A minibinder for RNA polymerase subunit sigma-70

The binder covers a largely helical surface of RNA polymerase subunit sigma-70, where exposed hydrophobic side chains lie among lysines, threonines and an arginine. It also reaches the target's acidic C-terminal tail. All structures and effects on binding described here are a model's predictions, and none has been measured.

Target sequence: MTKTEIKESLLEQLRLQNKTSDFYLDLVSDYMDYWSLKKKLITDIRKKGIRYETVNGNGIEVEKPNESVTNLPKITTAMLKILNDLNLKEPLSNSSAEDDYL

Starting binder, 73 residues: GEMVEAMKRNFLEIIDEFDDDDDDDDDDEILEIIKYAFEEEFEENGEDSEEFKAFITNVFPKFRARRAAKKKQ

Computed backbone of the complex, before any changes:
Amino acid sequence: MTKTEIKESLLEQLRLQNKTSDFYLDLVSDYMDYWSLKKKLITDIRKKGIRYETVNGNGIEVEKPNESVTNLPKITTAMLKILNDLNLKEPLSNSSAEDDYL
Amino acid sequence: GEMVEAMKRNFLEIIDEFDDDDDDDDDDEILEIIKYAFEEEFEENGEDSEEFKAFITNVFPKFRARRAAKKKQ
């Protein structure tokens, strides 16, 4: 789904619940900002890669991964919180390619 | 619950982005590190990550098989 299609789906769900004040619209905007940020984080990881070193049982120093890696799951949690707070369901993908891994 | 399903879906989206690039042989290692970051998020929220770990164990072989099939073409 495109960014616009996702936003329109969330706004339609809010309208059906009679949640039309600017407060709800601002939270949907925040959700879409997180969605965009998630895409940028994935691109950053592919571009800059991941740095890490193996830690053996003797506690040899380990470098941390790229901060974009640690931020990805945090973004997902923030997006889920908005959906739950507004009683929204995440829009289904247009392509529906989930059968590849199920 | 809801957190597990959201994390599974997000991880699948990440895998799809990595699947588009046939020239990067390090994708498996990078995705493994991302898996650990997702597991750590479960701990921070006090959630059980065992279902997510099982999902990942099932997903990586399928991802590798698809990449191998693409490289044969």

The binder's helices 1 and 2 lie across the target's helical face, from Lys38 to Ile50 and from Val69 to Asn84. Helices 1 and 3 meet the target's tail at Tyr101. Every edit is to the binder, and each variant is built on the best design so far, initially the starting sequence.

1. Carrying Leu12Phe/Glu13Met/Ile14Leu, the complex is predicted to be less stable than the starting one. In helix 1, Leu12 originally rests on the target's Tyr101, Glu13 pairs with its Lys38, and Ile14 touches its Ile42 and Leu72. Methionine cannot keep that salt bridge, but the variant has no reliable pose from which to read new contacts. The edits are dropped.

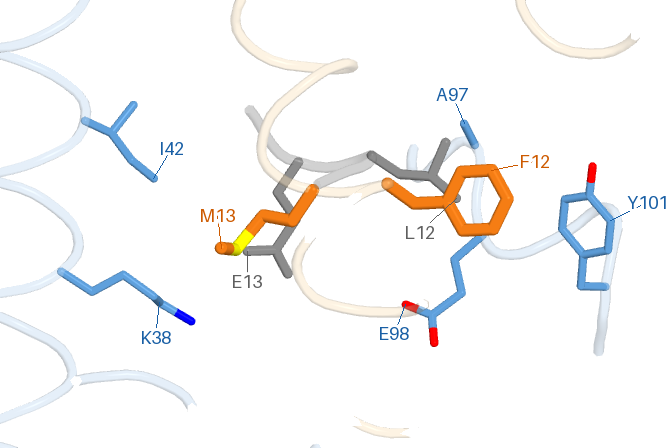
Glu13Met and Leu12Phe near the target's Lys38, Ile42 and Tyr101, with old side chains gray, new ones orange and target residues blue. Throughout, dashed lines are the polar contacts of just the one model drawn; the discussion ignores those that don't recur across predictions.

2. Were the binder to take on Asn10Thr/Phe38Met/Asn45His, predicted binding would improve. Thr10 keeps asparagine's hydrogen bond to the target's Thr76, adds one to its Lys38 and packs against its Leu72, as suits a side chain with both a hydroxyl and a methyl. In helix 2, Met38 keeps phenylalanine's contact with the target's Pro73 but leaves Leu72, while His45 settles on the target's Thr77, which asparagine only grazes. The binder's Glu13 also gains a salt bridge to the target's Lys39. All three edits are carried forward and share the credit.

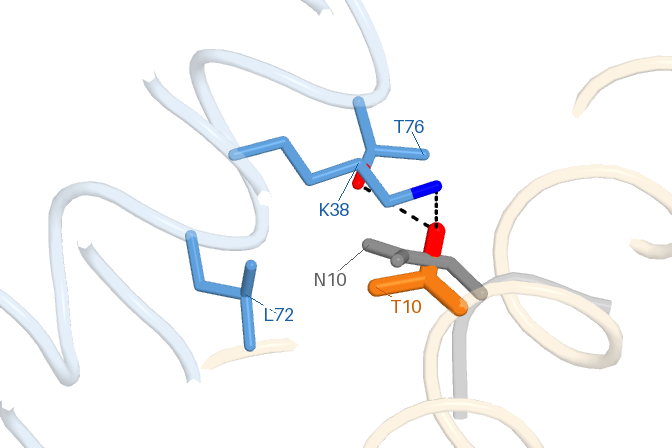
Asn10Thr with the target's Lys38, Leu72 and Thr76.

3. For the Glu13Pro/Asp16Phe/Phe63His variant, we'd expect much weaker binding than for the best design so far. Pro13 gives up the salt bridges to the target's Lys38 and Lys39 and, lacking a backbone NH, may distort helix 1. Position 16 moves from the target's Ala97 to its Tyr101, but the binder's His63 and Ile15 lose their packing on that ring. The edits are discarded.

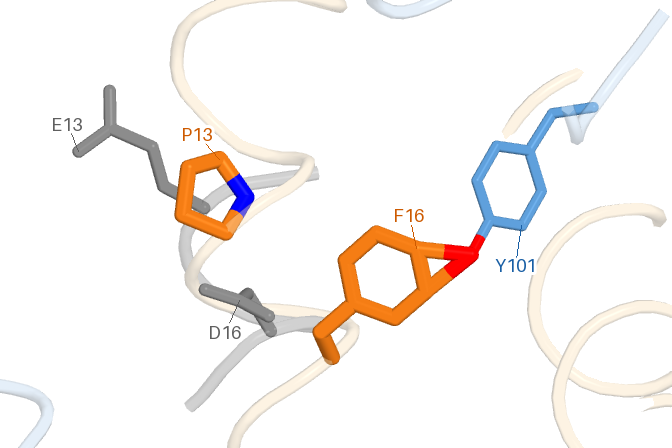
Glu13Pro and Asp16Phe near the target's Tyr101, with the old binder laid onto the new pose.

4. Carrying Ile33Ala, the complex appears more stable in the prediction than the best design so far. Alanine still touches the target's Ile50, and the binder's nearby Ala37 gains contact with the target's Pro73. The salt bridge to the target's Arg46 passes from the binder's Asp21 to Asp27. A smaller, helix-favoring side chain may let helix 2 seat better. The edit is kept.

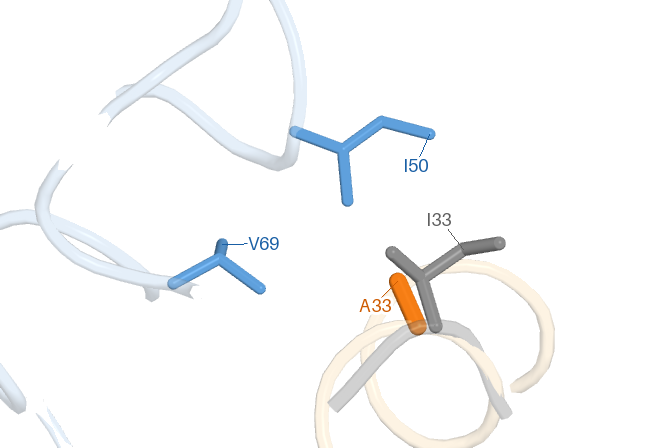
Ile33Ala with the target's Ile50 and Val69.

5. Were the binder to take on Glu13Ile/Asp22Thr/His45Asp/Phe55Leu, the predicted result would be a large loss of binding. Ile13 trades the two lysine salt bridges for packing on the target's Ile42 and Leu72, and the pose shifts. Positions 22, 45 and 55 lose their respective contacts with the target's Arg46, Thr77 and Leu102. New hydrophobic contact apparently does not make up for these losses, and the variant is set aside.

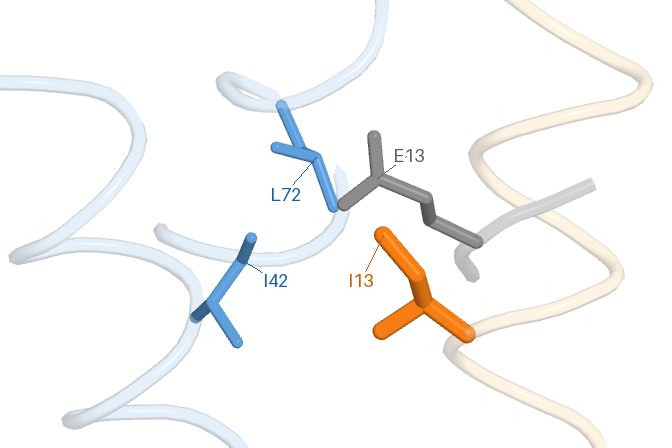
Glu13Ile with the target's Ile42 and Leu72, the old binder laid onto the new pose.

6. For the Met3Arg/Glu17Lys/Val59Pro/Phe63Tyr variant, we'd expect binding to be far weaker. Lys17 keeps glutamate's contact with the target's Ile42 but leaves its Arg46, plausibly through charge repulsion. Pro59 loses valine's contact with the target's Tyr101 and may disturb helix 3, although Tyr63 still reaches that ring. Arg3 replaces packing on the target's Thr77 with a hydrogen bond and touches its Leu80. None of the edits is kept.

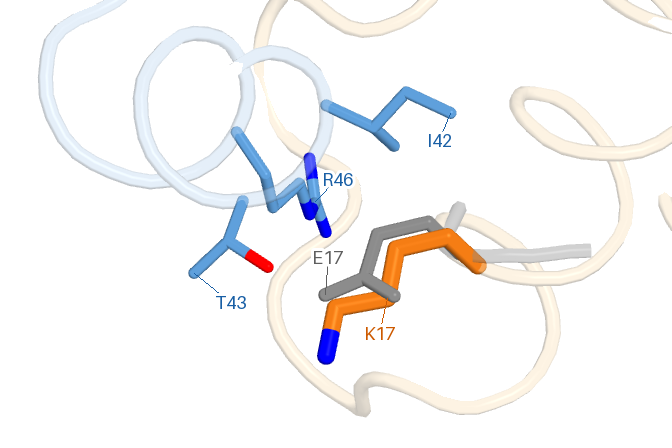
Glu17Lys with the target's Ile42, Thr43 and Arg46.

7. Carrying Thr10Asp, the complex is modelled as less stable than the best design so far. Aspartate keeps the hydrogen bond to the target's Thr76 and forms a salt bridge with its Lys38, but no longer packs on its Leu72. The binder's Glu13 meanwhile loses its own bridge to Lys38, so the charge pair is merely relocated. This partly hydrophobic site seems to suit threonine better, and Thr10 stays.

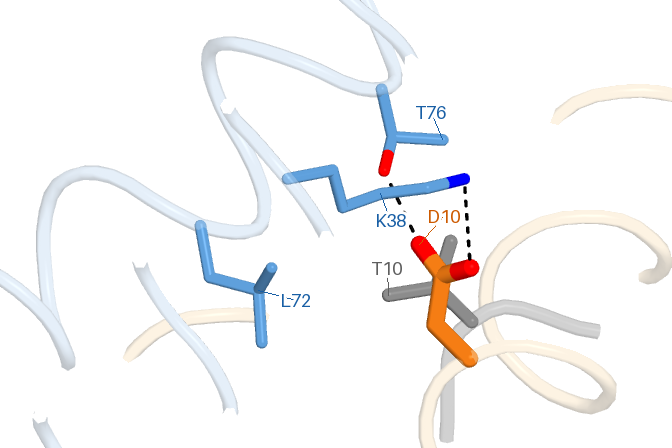
Thr10Asp with the target's Lys38, Leu72 and Thr76.

8. Were the binder to take on Leu12Gln/Glu17Asp/Asp22Glu/Ile30Tyr, predicted binding would fall sharply. Beforehand, Leu12 lies against the target's Glu98, Tyr101 and Leu102, Glu17 against its Ile42 and Arg46, and Ile30 against its Gly49 and Ile50. The backbone of Asp22 hydrogen-bonds to Arg46. The variant cannot be placed with confidence, so contacts do not identify the cause, and it is dropped.

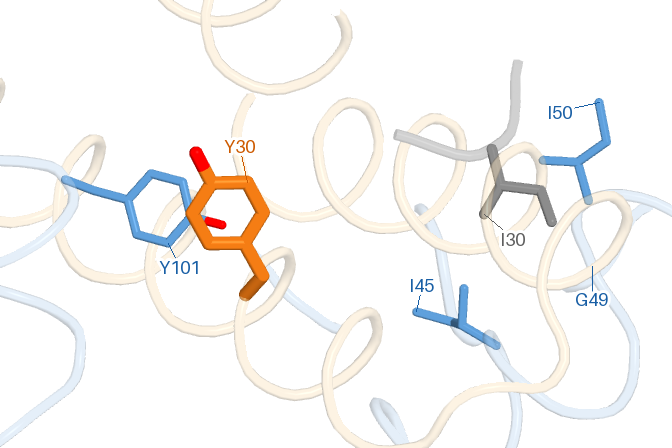
Ile30Tyr near the target's Ile45, Gly49 and Ile50, with the variant laid onto the earlier design's pose.

9. For the Ile15Ala/Lys62Glu/Arg66Lys variant, we'd expect much weaker binding. All three original residues pack on the target's Tyr101, and Arg66 also pairs with its Asp100. No dependable pose emerges. Shortening Ile15 and bringing a negative charge toward the acidic tail are both plausible causes. The original residues stay.

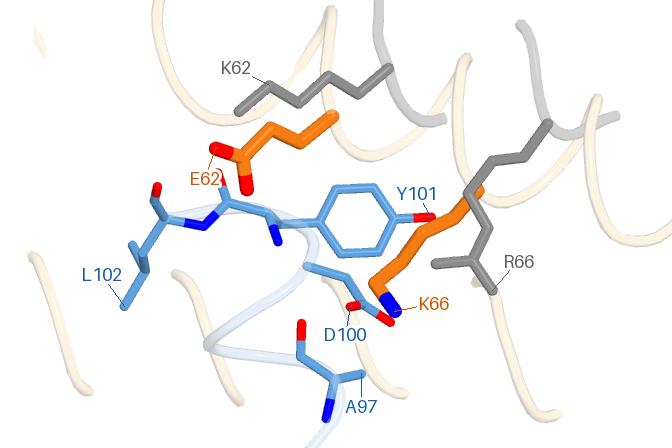
Lys62Glu and Arg66Lys near the target's Asp100, Tyr101 and Leu102, with the variant laid onto the earlier design's pose.

10. Carrying Glu44Leu, the complex is predicted to be far less stable. Glu44, in helix 2, only brushes the target's Lys74, and the variant has no trustworthy pose. So light a contact does not explain so large an effect, though an acid near that lysine may help position the helix. Glu44 is retained.

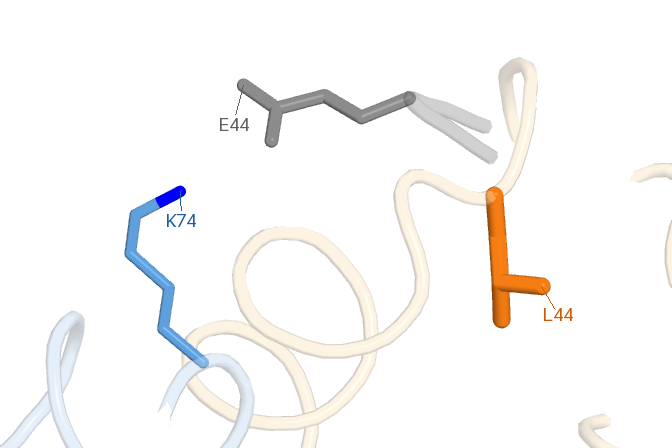
Glu44Leu near the target's Lys74, with the variant laid onto the earlier design's pose.

11. Were the binder to take on Ile14Val/Glu17Asp/Asp27Phe/Ile30Tyr, the predicted result would be stronger binding. Phe27 exchanges a salt bridge with the target's Arg46 for packing against it, while the binder's Asp17 and Asp21 now supply the charge pairing. Arginine suits this mix, since it offers a flat face as well as a charge. Val14 keeps the target's Ile42 but lets go of its Ile45, and Tyr30 covers its Gly49 and Ile50 as isoleucine does. All four edits are carried forward. Glu17Asp and Ile30Tyr also occur in variant 8, so that loss probably reflects the edits accompanying them.

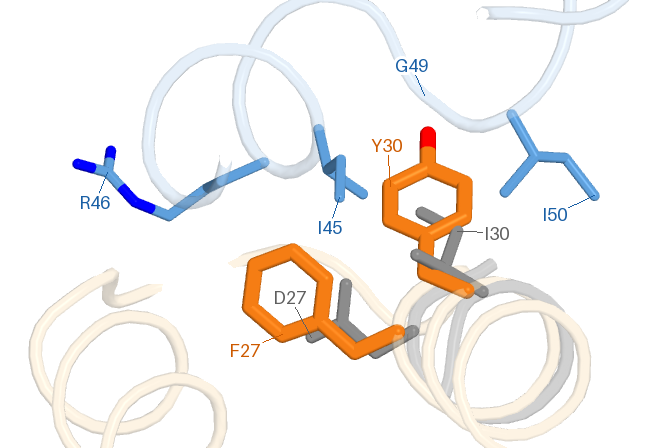
Ile30Tyr and Asp27Phe with the target's Ile45, Arg46, Gly49 and Ile50.

12. For the Asp21Ser variant, we'd expect binding on par with the best design so far. This loop position loses its salt bridge and most of its contact with the target's Arg46. The bridge seems dispensable, perhaps because the binder's Asp17 can pair with the same arginine. With nothing gained, Asp21 stays.

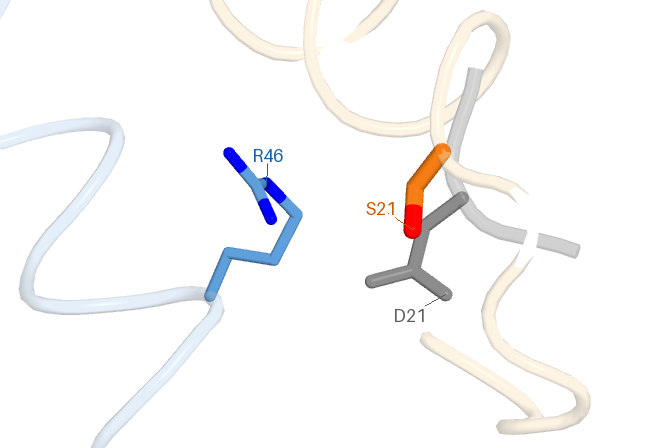
Asp21Ser with the target's Arg46.

13. Carrying Ala6Gly/Arg9Pro/Asp17His/Glu44Gln, the modelled complex is much less stable. The edits remove the charges that pair Arg9, Asp17 and Glu44 with the target's Glu90, Arg46 and Lys74, respectively. Ala6 makes little contact, but glycine there and proline at 9 could both weaken helix 1. No reliable pose is found, and the edits are dropped.

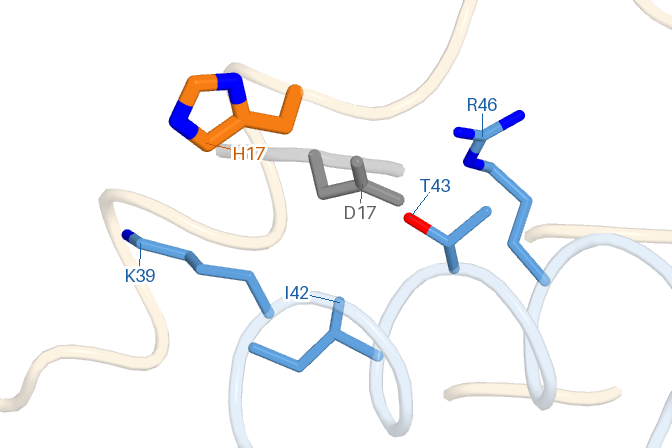
Asp17His near the target's Lys39, Ile42 and Arg46, with the variant laid onto the earlier design's pose.

14. Were the binder to take on Met3Leu, predicted binding would be essentially unchanged. Near the start of helix 1, leucine packs on the target's Leu80 instead of its Thr77, and the binder's Glu41 also stops packing on Thr77. One hydrophobic contact seems about as useful as the other. Met3 stays.

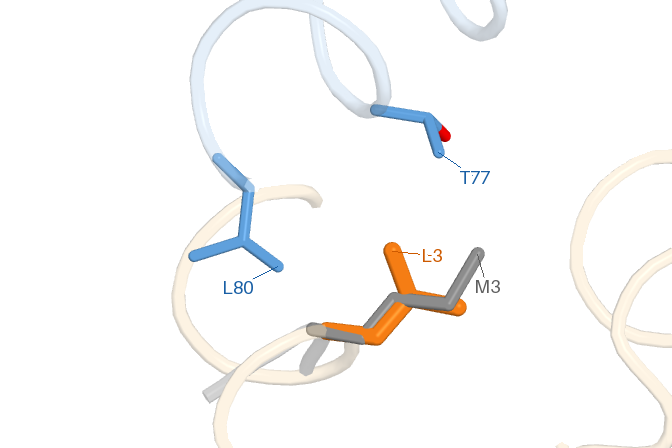
Met3Leu with the target's Thr77 and Leu80.

15. For the Glu2Phe/Arg9Tyr/Phe18Met/Asp21Gly variant, we'd expect far weaker binding. Phe2 touches the target's Asn84 but cannot keep glutamate's hydrogen bond to it, and Tyr9 loses the salt bridge to its Glu90. Met18 and Gly21 both leave the target's Arg46, and the binder's Asp17 stops packing there too. Helix 1 thus seems to loosen at both ends, and the variant is discarded.

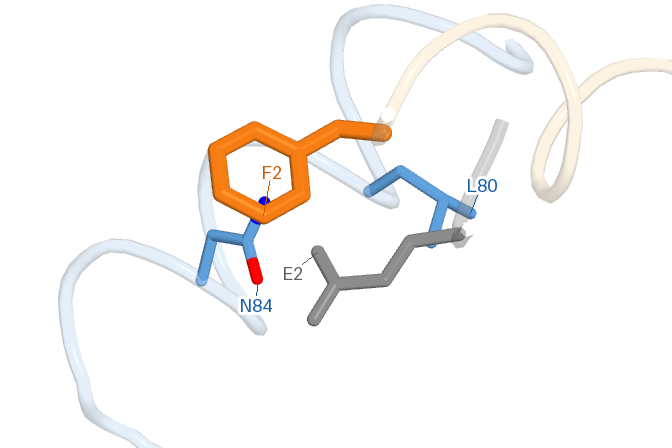
Glu2Phe with the target's Leu80 and Asn84.

16. Carrying Leu12Arg/Val14Met/Phe27Leu, the complex is predicted to be less stable than the best design so far. Arg12 moves from the target's Leu102 to its Asp100 and Tyr101, without forming a salt bridge. Met14 touches the target's Ile42, as valine does. Leu27 loses the target's Arg46, suggesting that a ring reaches it better, though that edit is not isolated. The edits are not kept.

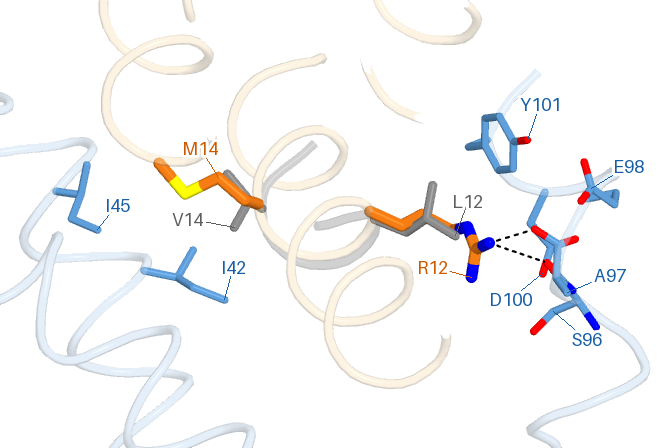
Leu12Arg and Val14Met with the target's Ile42, Ile45, Asp100 and Tyr101.

17. Were the binder to take on Lys8Met/Leu12Gln/Ile34Val/His45Asn, we'd predict weaker binding. Met8, previously without a steady contact, and Gln12 both reach the target's Tyr101, but position 12 leaves its Leu102 and the binder's Ile15 comes off the ring. The smaller Val34 and Asn45 only graze the target's Ile45 and Thr77, respectively. Thinner packing along helix 2 may outweigh the new tail contacts, and the edits are dropped.

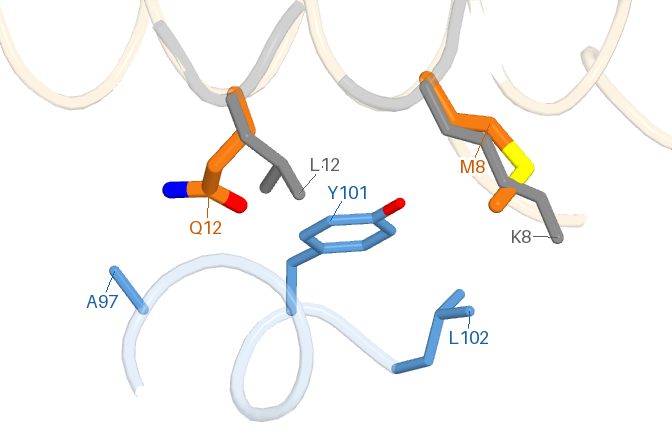
Leu12Gln and Lys8Met with the target's Ala97, Tyr101 and Leu102.

The best design overall is variant 11, which carries Asn10Thr/Ile14Val/Glu17Asp/Asp27Phe/Ile30Tyr/Ile33Ala/Phe38Met/Asn45His. Its interface is modelled with confidence, and it is predicted to bind far better than the starting design.

Final sequence: GEMVEAMKRTFLEVIDDFDDDDDDDDFDEYLEAIKYAMEEEFEEHGEDSEEFKAFITNVFPKFRARRAAKKKQ

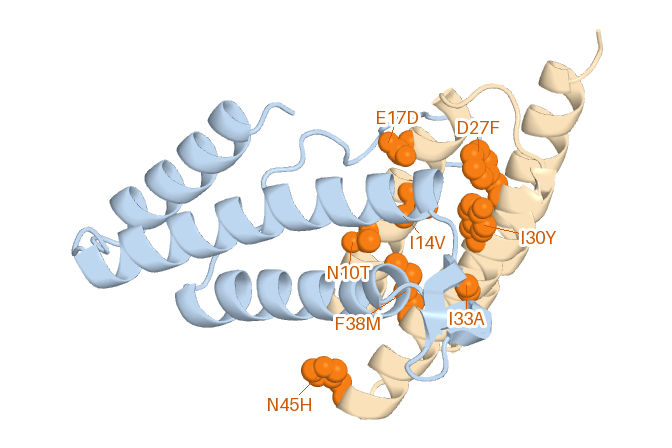
The whole final complex, target pale blue and binder pale orange, with side chains that differ from the start as orange spheres.

The predictions favor a binder that combines hydrophobic packing with acids facing the target's basic residues. In helix 1, they favor threonine at 10, bridging the target's Lys38, Leu72 and Thr76, and glutamate at 13 for its Lys38 and Lys39. Around the target's Ile42 and Arg46, the favored set is a small hydrophobic residue at 14, an acid at 17 and aromatic rings at 18 and 27. Helix 2 does best with Tyr30 and a small residue at 33 against the target's Ile50, Ile34 on its Ile45, Met38 on its Pro73, His45 on its Thr77, and glutamates at 41 and 44 by its Lys74. The target's Tyr101 and Leu102 call for hydrophobic side chains at binder positions 12, 15, 59 and 63, with Arg66 opposite the target's Asp100.

Single edits support the choices at 10, 33 and 44 and suggest some freedom at 3 and 21; the rest is inferred from grouped edits and modelled contacts. The predictions disfavor leucine at 44 and aspartate at 10. They also disfavor every variant that replaces Leu12 or Glu13, removes the acid at 17, or puts proline in a helix.